Scientist: The target is a bacterial tRNA-specific adenosine deaminase, with this sequence: MVQNAGNSLAGQRDVHFMEMALEEARQAAREGEIPVGAVLVRDGQVLARDHNRREQDRDATAHAEFLVIRQACRLLRRWRLSDTTLYVTLEPCPMCAGAIWNARVGRLVYGAWDSAAGSCGSQFNLPAHPSLNFRTEVTAGVLEEECRKILQDFLKARR

The starting minibinder is: GRRRNDDDDDDDADDAADNAAYMEFFYEFYLLFQEMKRQGNPTPEQSQKALDERLAAFQARRQ

A model of the two together, with the target as the first chain:
């Protein structure tokens, strides 16, 4: 998919919400967590925002994407999120790509690719898997450099 | 478009059981994939093959 929308209103909204996800990622870094942040949006309104909290919550599933999906489902009192867009700073892993499909998230926007575990274009492409009966729309690379830098800086600081 | 009517609420109980089973599958696959990487960094082809085989087996058991 070609995403050449830097000056469009849609592209400006994507940058805006990814900047919010980046702020969540910065908070994760300050807490000693892998700096991944997520924001879930419906009709231009933020339903949930959070960041990676696996260490803090002592919960291997406490990924930013998973947390905001669960929060949005509780808020809306339903499990289908087909009218939402999920912004996340790093390409989802297999678990979170599965959760995105499971909740029927309408659109996924991510910043940095994850060559090691990314399941939305790098290692696998779960949103496009022919055996799954729902297709989440995917936009990649929004604020890619910023999203990659925060992760790289965190990993360098922990060498 | 290709969207259905909002009558999907009538199927929510079956969807809930299906959703739980698929979440378990994807979580278990995530753990398996982390172990595969520990053992020797699979290629994307090896990774895709593992996913395809396990997902097909999972889906066959549910039919």
């Amino acid at each position: 998919m070609v995403q050449n929308a830097g000056n469009s209103l849609a592209g400006q909204r994507d940058v805006h919400f990814m900047e919010m996800a980046l702020e969540e990622a910065r908070q994760a870094a300050r807490e000693g967590e892998i700096p991944v942040g997520a924001v879930l949006v419906r009709d231009g309104q933020v339903l949930a925002r959070d960041h990676n909290r696996r260490e803090q919550d002592r919960d291997a599933t406490a990924h930013a994407e998973f947390l905001v999906i669960r929060q949005a489902c509780r808020l809306l009192r339903r499990w289908r999120l087909s009218d939402t867009t999920l912004y996340v700073t790093l390409e989802p892993c297999p678990m979170c790509a599965g959760a995105i499909w499971n909740a029927r998230v309408g659109r996924l926007v991510y910043g940095a690719w994850d060559s090691a575990a990314g399941s939305c274009g790098s290692q696998f492409n779960l949103p496009a898997h022919p055996s799954l009966n729902f297709r989440t729309e995917v936009t990649a690379g929004v604020l890619e450099e910023e999203c990659r830098k925060i992760l790289q800086d965190f990993l360098k600081a922990r060498r | 478009g290709r969207r259905r009517n909002d009558d999907d609420d009538d199927d929510d109980a079956d969807d809930a059981a299906d959703n739980a089973a698929y979440m378990e599958f994807f979580y278990e696959f995530y753990l398996l994939f982390q172990e595969m990487k520990r053992q020797g960094n699979p290629t994307p082809e090896q990774s895709q093959k593992a996913l395809d085989e396990r997902l097909a087996a999972f889906q066959a058991r549910r039919q």

Colleague: The structures and binding effects here are all predictions from modelled interfaces, not measurements.

Scientist: Does changing the binder's aspartate 15 to glutamate help or hurt binding?

Colleague: Neither, by prediction. Asp15, in a loop, touches the target's Trp79 and forms a salt bridge with its Arg80. Glutamate loses the Trp79 contact but keeps the charge and the bridge, which may be enough. The starting design stays the running best.

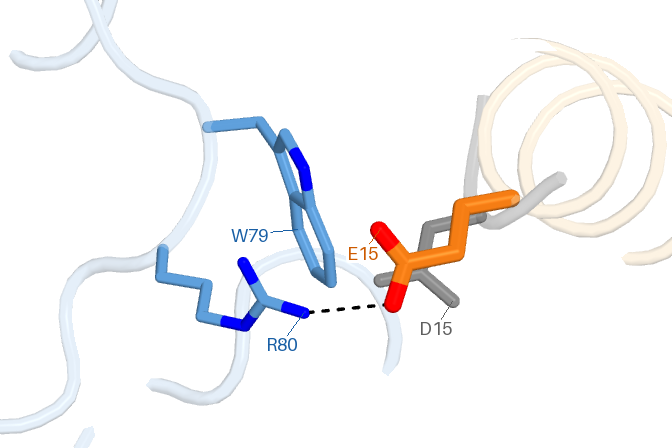
Aspartate 15 to glutamate near the target's Trp79 and Arg80, with the old side chain gray, the new one orange and target residues blue. Here and below, any dashes link polar atoms that lie close in one sampled model; a bond that most other predictions lack is treated as absent in the text.

Scientist: What does phenylalanine 26 to isoleucine do?

Colleague: It severely impairs predicted binding. From helix 2, Phe26 nestles against the target's Gly98, Trp101, Leu126 and Leu132. The variant has no reliable bound structure, but I suspect a smaller, branched side chain cannot fill the ring's place.

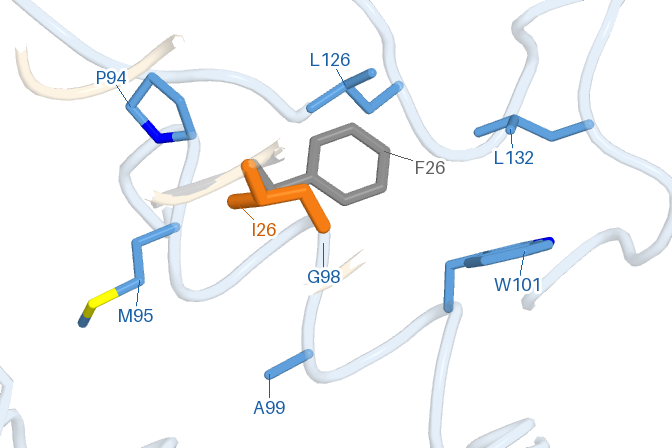
Phenylalanine 26 to isoleucine, overlaid on the earlier pose, with the target's Gly98, Trp101, Leu126 and Leu132.

Scientist: What would you expect from tyrosine 22 to arginine?

Colleague: Probably much weaker binding. Tyr22, one turn earlier, rests against the target's Trp101, and with arginine the model finds no convincing placement. A flexible, charged side chain seems a poor substitute for that aromatic pairing.

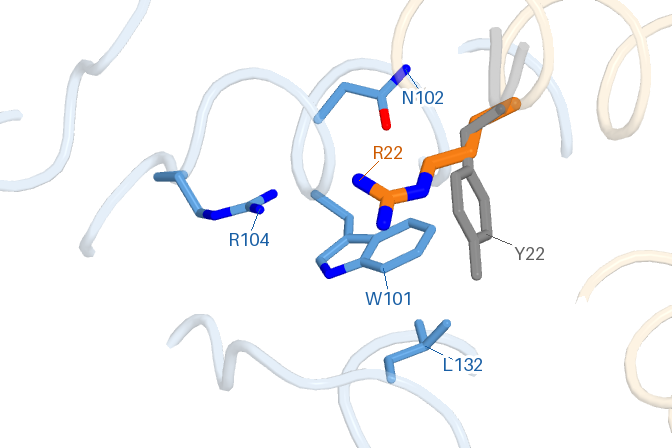
Tyrosine 22 to arginine beside the target's Trp101, Asn102, Arg104 and Leu132.

Scientist: Can the leucine 51 to alanine variant out-bind the running best?

Colleague: No, it is predicted to fall far short. Leu51, on helix 3, meets the target's Phe124 and Leu126. The variant's docking is uncertain, but alanine's lone methyl group would likely leave a gap at this hydrophobic patch.

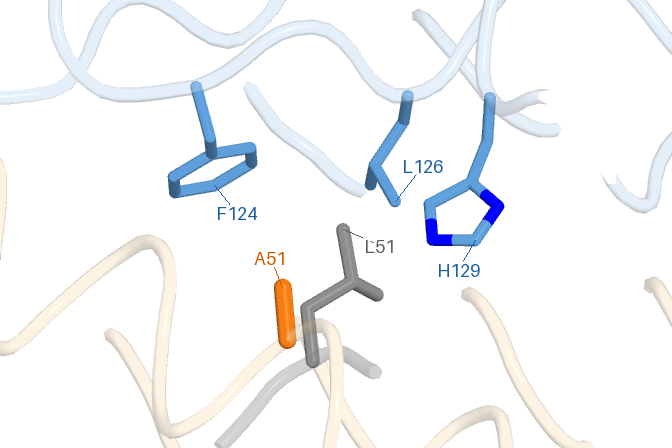
Leucine 51 to alanine beside the target's Phe124, Leu126 and His129.

Scientist: With phenylalanine 33 to leucine, does the binder hold on more tightly?

Colleague: Seemingly not; its modelled grip stays similar. Phe33, further along helix 2, touches the target's Ala117, Gln123 and Phe124. Leucine trades Gln123 for Pro94, while the binder's Ser47 settles against Gln123. The ring looks dispensable, but the mutation is not kept.

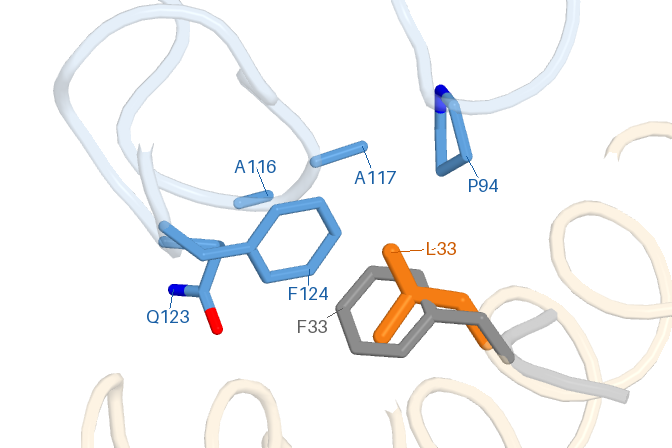
Phenylalanine 33 to leucine among the target's Pro94, Ala117, Gln123 and Phe124.

Scientist: Does phenylalanine 29 to asparagine help or hurt?

Colleague: It hurts predicted binding badly. Phe29, on helix 2, lies against the target's Pro94 and Phe124, and with asparagine no dependable complex emerges. A small polar amide is presumably ill suited to those two nonpolar rings.

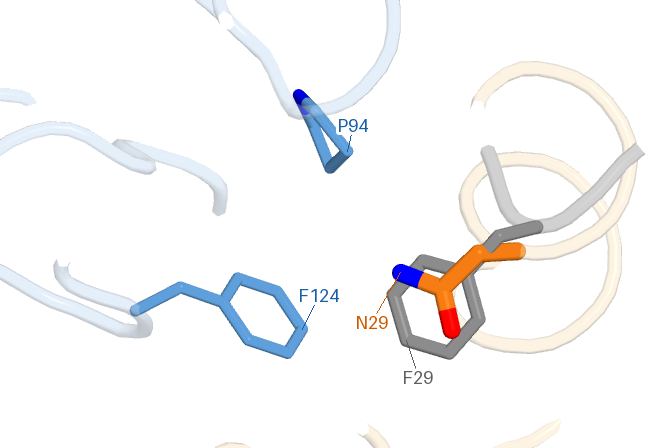
Phenylalanine 29 to asparagine beside the target's Pro94 and Phe124.

Scientist: What is the effect of phenylalanine 33 to histidine?

Colleague: It enhances predicted binding, and this variant becomes the running best. Of phenylalanine's three target partners, histidine keeps only Gln123, and the binder's Met23 also loses the target's Phe66. A more polar ring may suit the glutamine, but the contacts alone don't explain the gain.

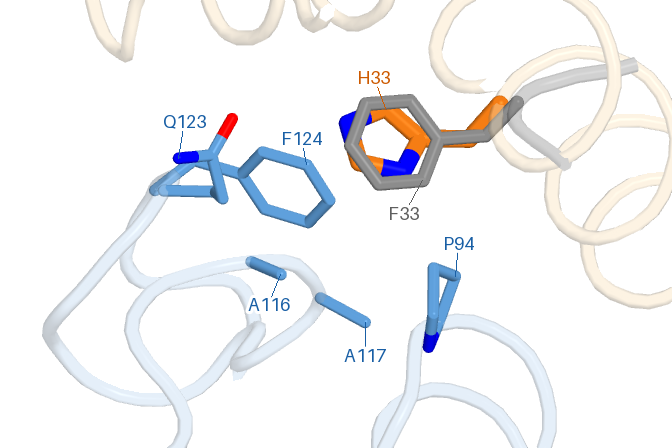
Phenylalanine 33 to histidine near the target's Ala117, Gln123 and Phe124.

Scientist: What would lysine 37 to proline do to binding strength?

Colleague: Probably weaken it greatly. Lys37, late in helix 2, touches the target's Ala116, whereas proline makes no lasting contact. The binder's His33 leaves Gln123 for the target's Ala117, Phe124 and a hydrogen bond to the Ala116 backbone. On helix 3, Leu51 loses the target's His129, and Leu55 loses its Leu132. Proline lacks a backbone amide hydrogen, so it may distort the helix and shift the interface.

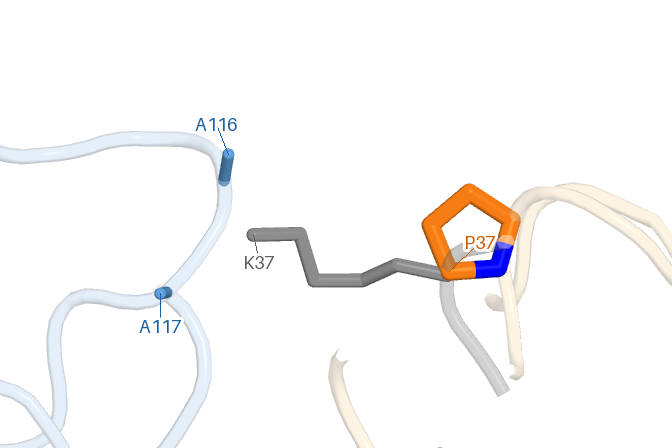
Lysine 37 to proline beside the target's Ala116 and Ala117.

Scientist: Can phenylalanine 29 to tryptophan beat the running best?

Colleague: No, it falls short in the prediction. Tryptophan keeps the target's Phe124 but loses Pro94, although the binder's His33 picks up Phe124. It costs less than asparagine did, suggesting that a ring matters here and that phenylalanine is the better fit.

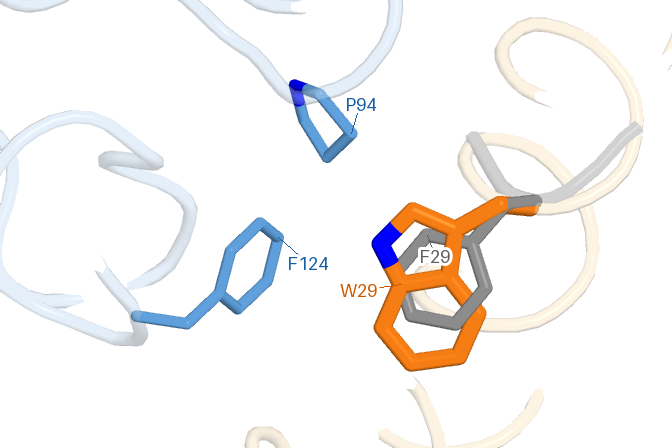
Phenylalanine 29 to tryptophan beside the target's Pro94 and Phe124.

Scientist: Does phenylalanine 26 to valine give a tighter hold?

Colleague: Seemingly not; the computed grip loosens drastically, with no trustworthy binding arrangement. Valine is shorter still than isoleucine and probably cannot span the target surface from Gly98 and Trp101 to the two leucines.

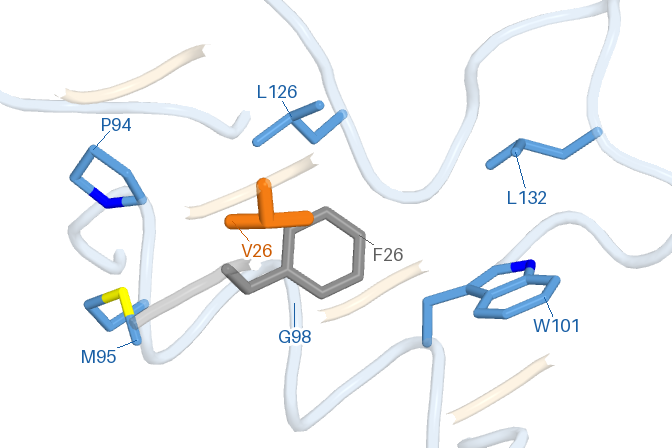
Phenylalanine 26 to valine among the target's Gly98, Trp101, Leu126 and Leu132.

Scientist: Is aspartate 8 to glutamate helpful or harmful?

Colleague: Harmful to predicted binding. This position is in helix 1, and neither side chain touches the target consistently, so the contacts offer no explanation.

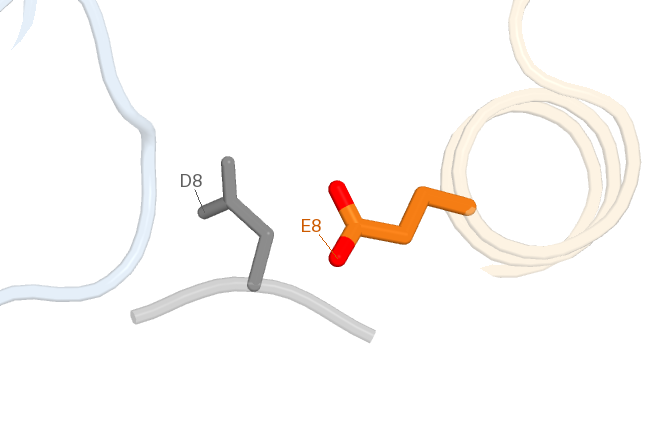
Aspartate 8 to glutamate, with the old binder overlaid on the new pose and no target residue near enough to draw.

Scientist: How does phenylalanine 26 to tyrosine affect binding?

Colleague: It is predicted to impair it sharply, and the binder's placement becomes unclear. Tyrosine keeps the ring and adds only a hydroxyl, which may find neither room nor a hydrogen-bond partner among the target's Gly98, Trp101, Leu126 and Leu132.

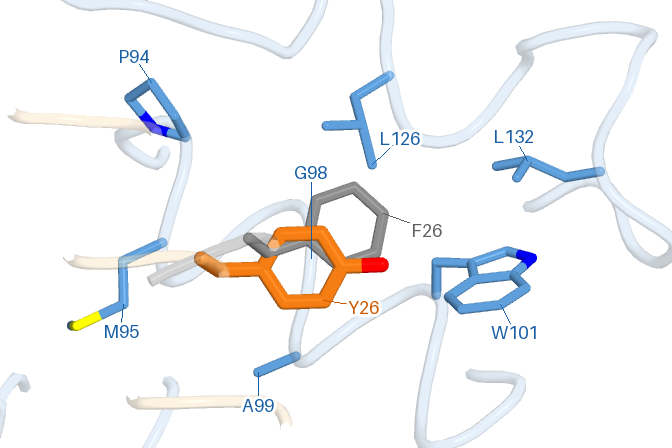
Phenylalanine 26 to tyrosine among the target's Gly98, Trp101, Leu126 and Leu132.

Scientist: And your expectation for phenylalanine 26 to histidine?

Colleague: Probably far weaker binding, again without a credible bound structure. Histidine is flat, but smaller and more polar. Taken together, the substitutions suggest that this part of the target needs both phenylalanine's shape and its nonpolar character.

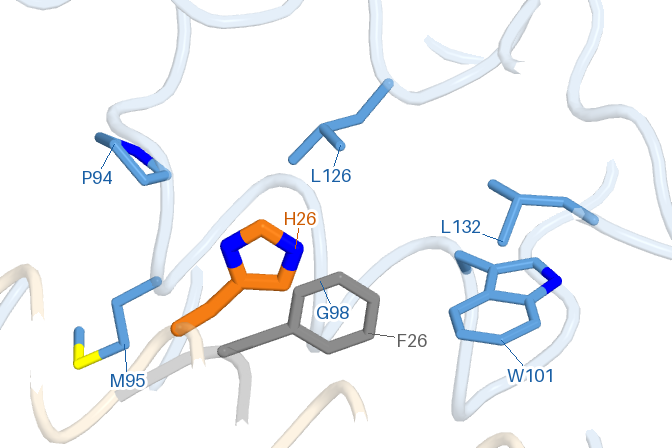
Phenylalanine 26 to histidine among the target's Gly98, Trp101, Leu126 and Leu132.

Scientist: Can the asparagine 19 to arginine variant out-bind the running best?

Colleague: Yes, it is predicted to, and it becomes the running best, carrying His33 along. Asn19, early in helix 2, touches the target's Asn102 and shares a backbone hydrogen bond with it. Arginine keeps both and also lies against the target's Trp79, while the binder's Asp15 loses Trp79 and its salt bridge to Arg80. A long, positive side chain pairs well with a tryptophan ring, which may outweigh those losses.

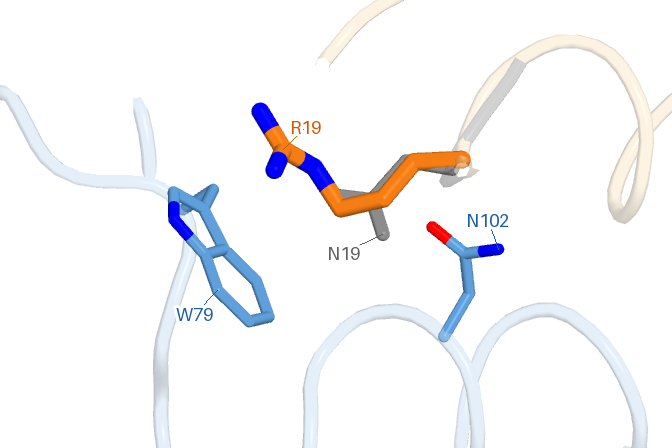
Asparagine 19 to arginine beside the target's Trp79 and Asn102.

Scientist: Does aspartate 52 to serine tighten the grip?

Colleague: Seemingly not; the modelled grip loosens. Both side chains hydrogen-bond from helix 3 to the target's His129, and the binder's His33 even gains the target's Phe124. A charged carboxylate may simply be a stronger partner for histidine than a neutral hydroxyl.

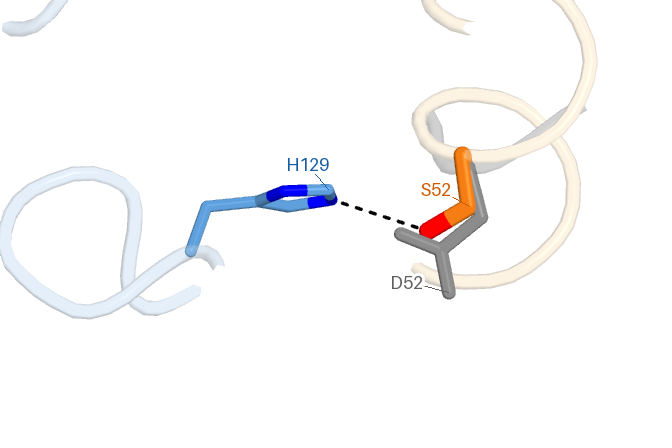
Aspartate 52 to serine beside the target's His129.

Scientist: Does arginine 19 to glutamate help or hurt?

Colleague: It hurts predicted binding a great deal. Glutamate retains the contacts with the target's Trp79 and Asn102, including the backbone hydrogen bond, so I infer that charge matters. Positive arginine fares best, neutral asparagine next and negative glutamate worst, as might be expected beside an electron-rich ring.

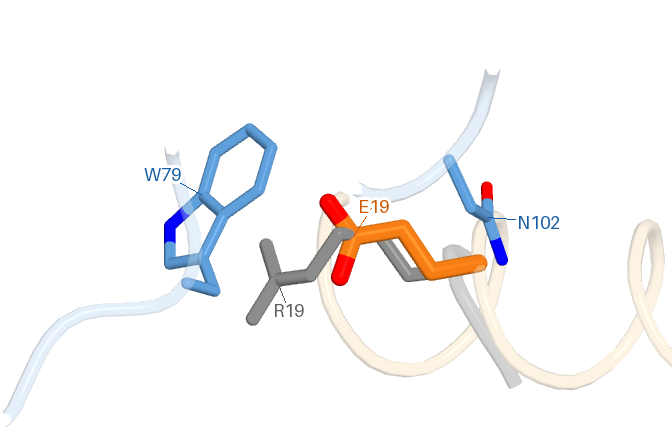
Arginine 19 to glutamate beside the target's Trp79 and Asn102.

Scientist: Which design is best overall?

Colleague: The one with phenylalanine 33 to histidine and asparagine 19 to arginine. It is predicted to bind far better than the start, with a confidently modelled interface. Its sequence is: GRRRNDDDDDDDADDAADRAAYMEFFYEFYLLHQEMKRQGNPTPEQSQKALDERLAAFQARRQ

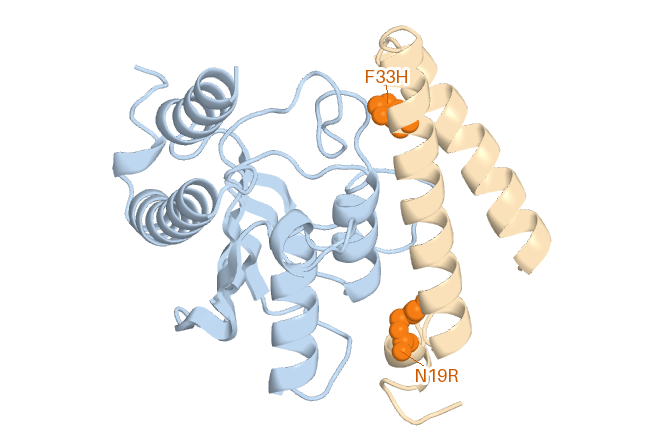
The final complex, with the target pale blue, the binder pale orange and the side chains that differ from the start as orange spheres.

Scientist: So what does this target want from a binder?

Colleague: The predictions favor a hydrophobic core supplied by the binder's helices 2 and 3. That means Phe26 against the target's Gly98, Trp101, Leu126 and Leu132, Phe29 against Pro94 and Phe124, Tyr22 against Trp101, and Leu51 against Phe124 and Leu126. The binder's Met23, Tyr27, Tyr30 and Leu55 also make contact, though no variant tests them.

Around that core, they favor Arg19 beside the target's Trp79, His33 beside its Gln123, Lys37 at its Ala116 and Asp52 at its His129. An acidic loop residue, Asp11 in the final design, pairs with the target's Arg80.

They argue against replacing Phe26, even with tyrosine, against shrinking the core side chains or making them more polar, and against tryptophan at 29, proline at 37 and a negative charge at 19.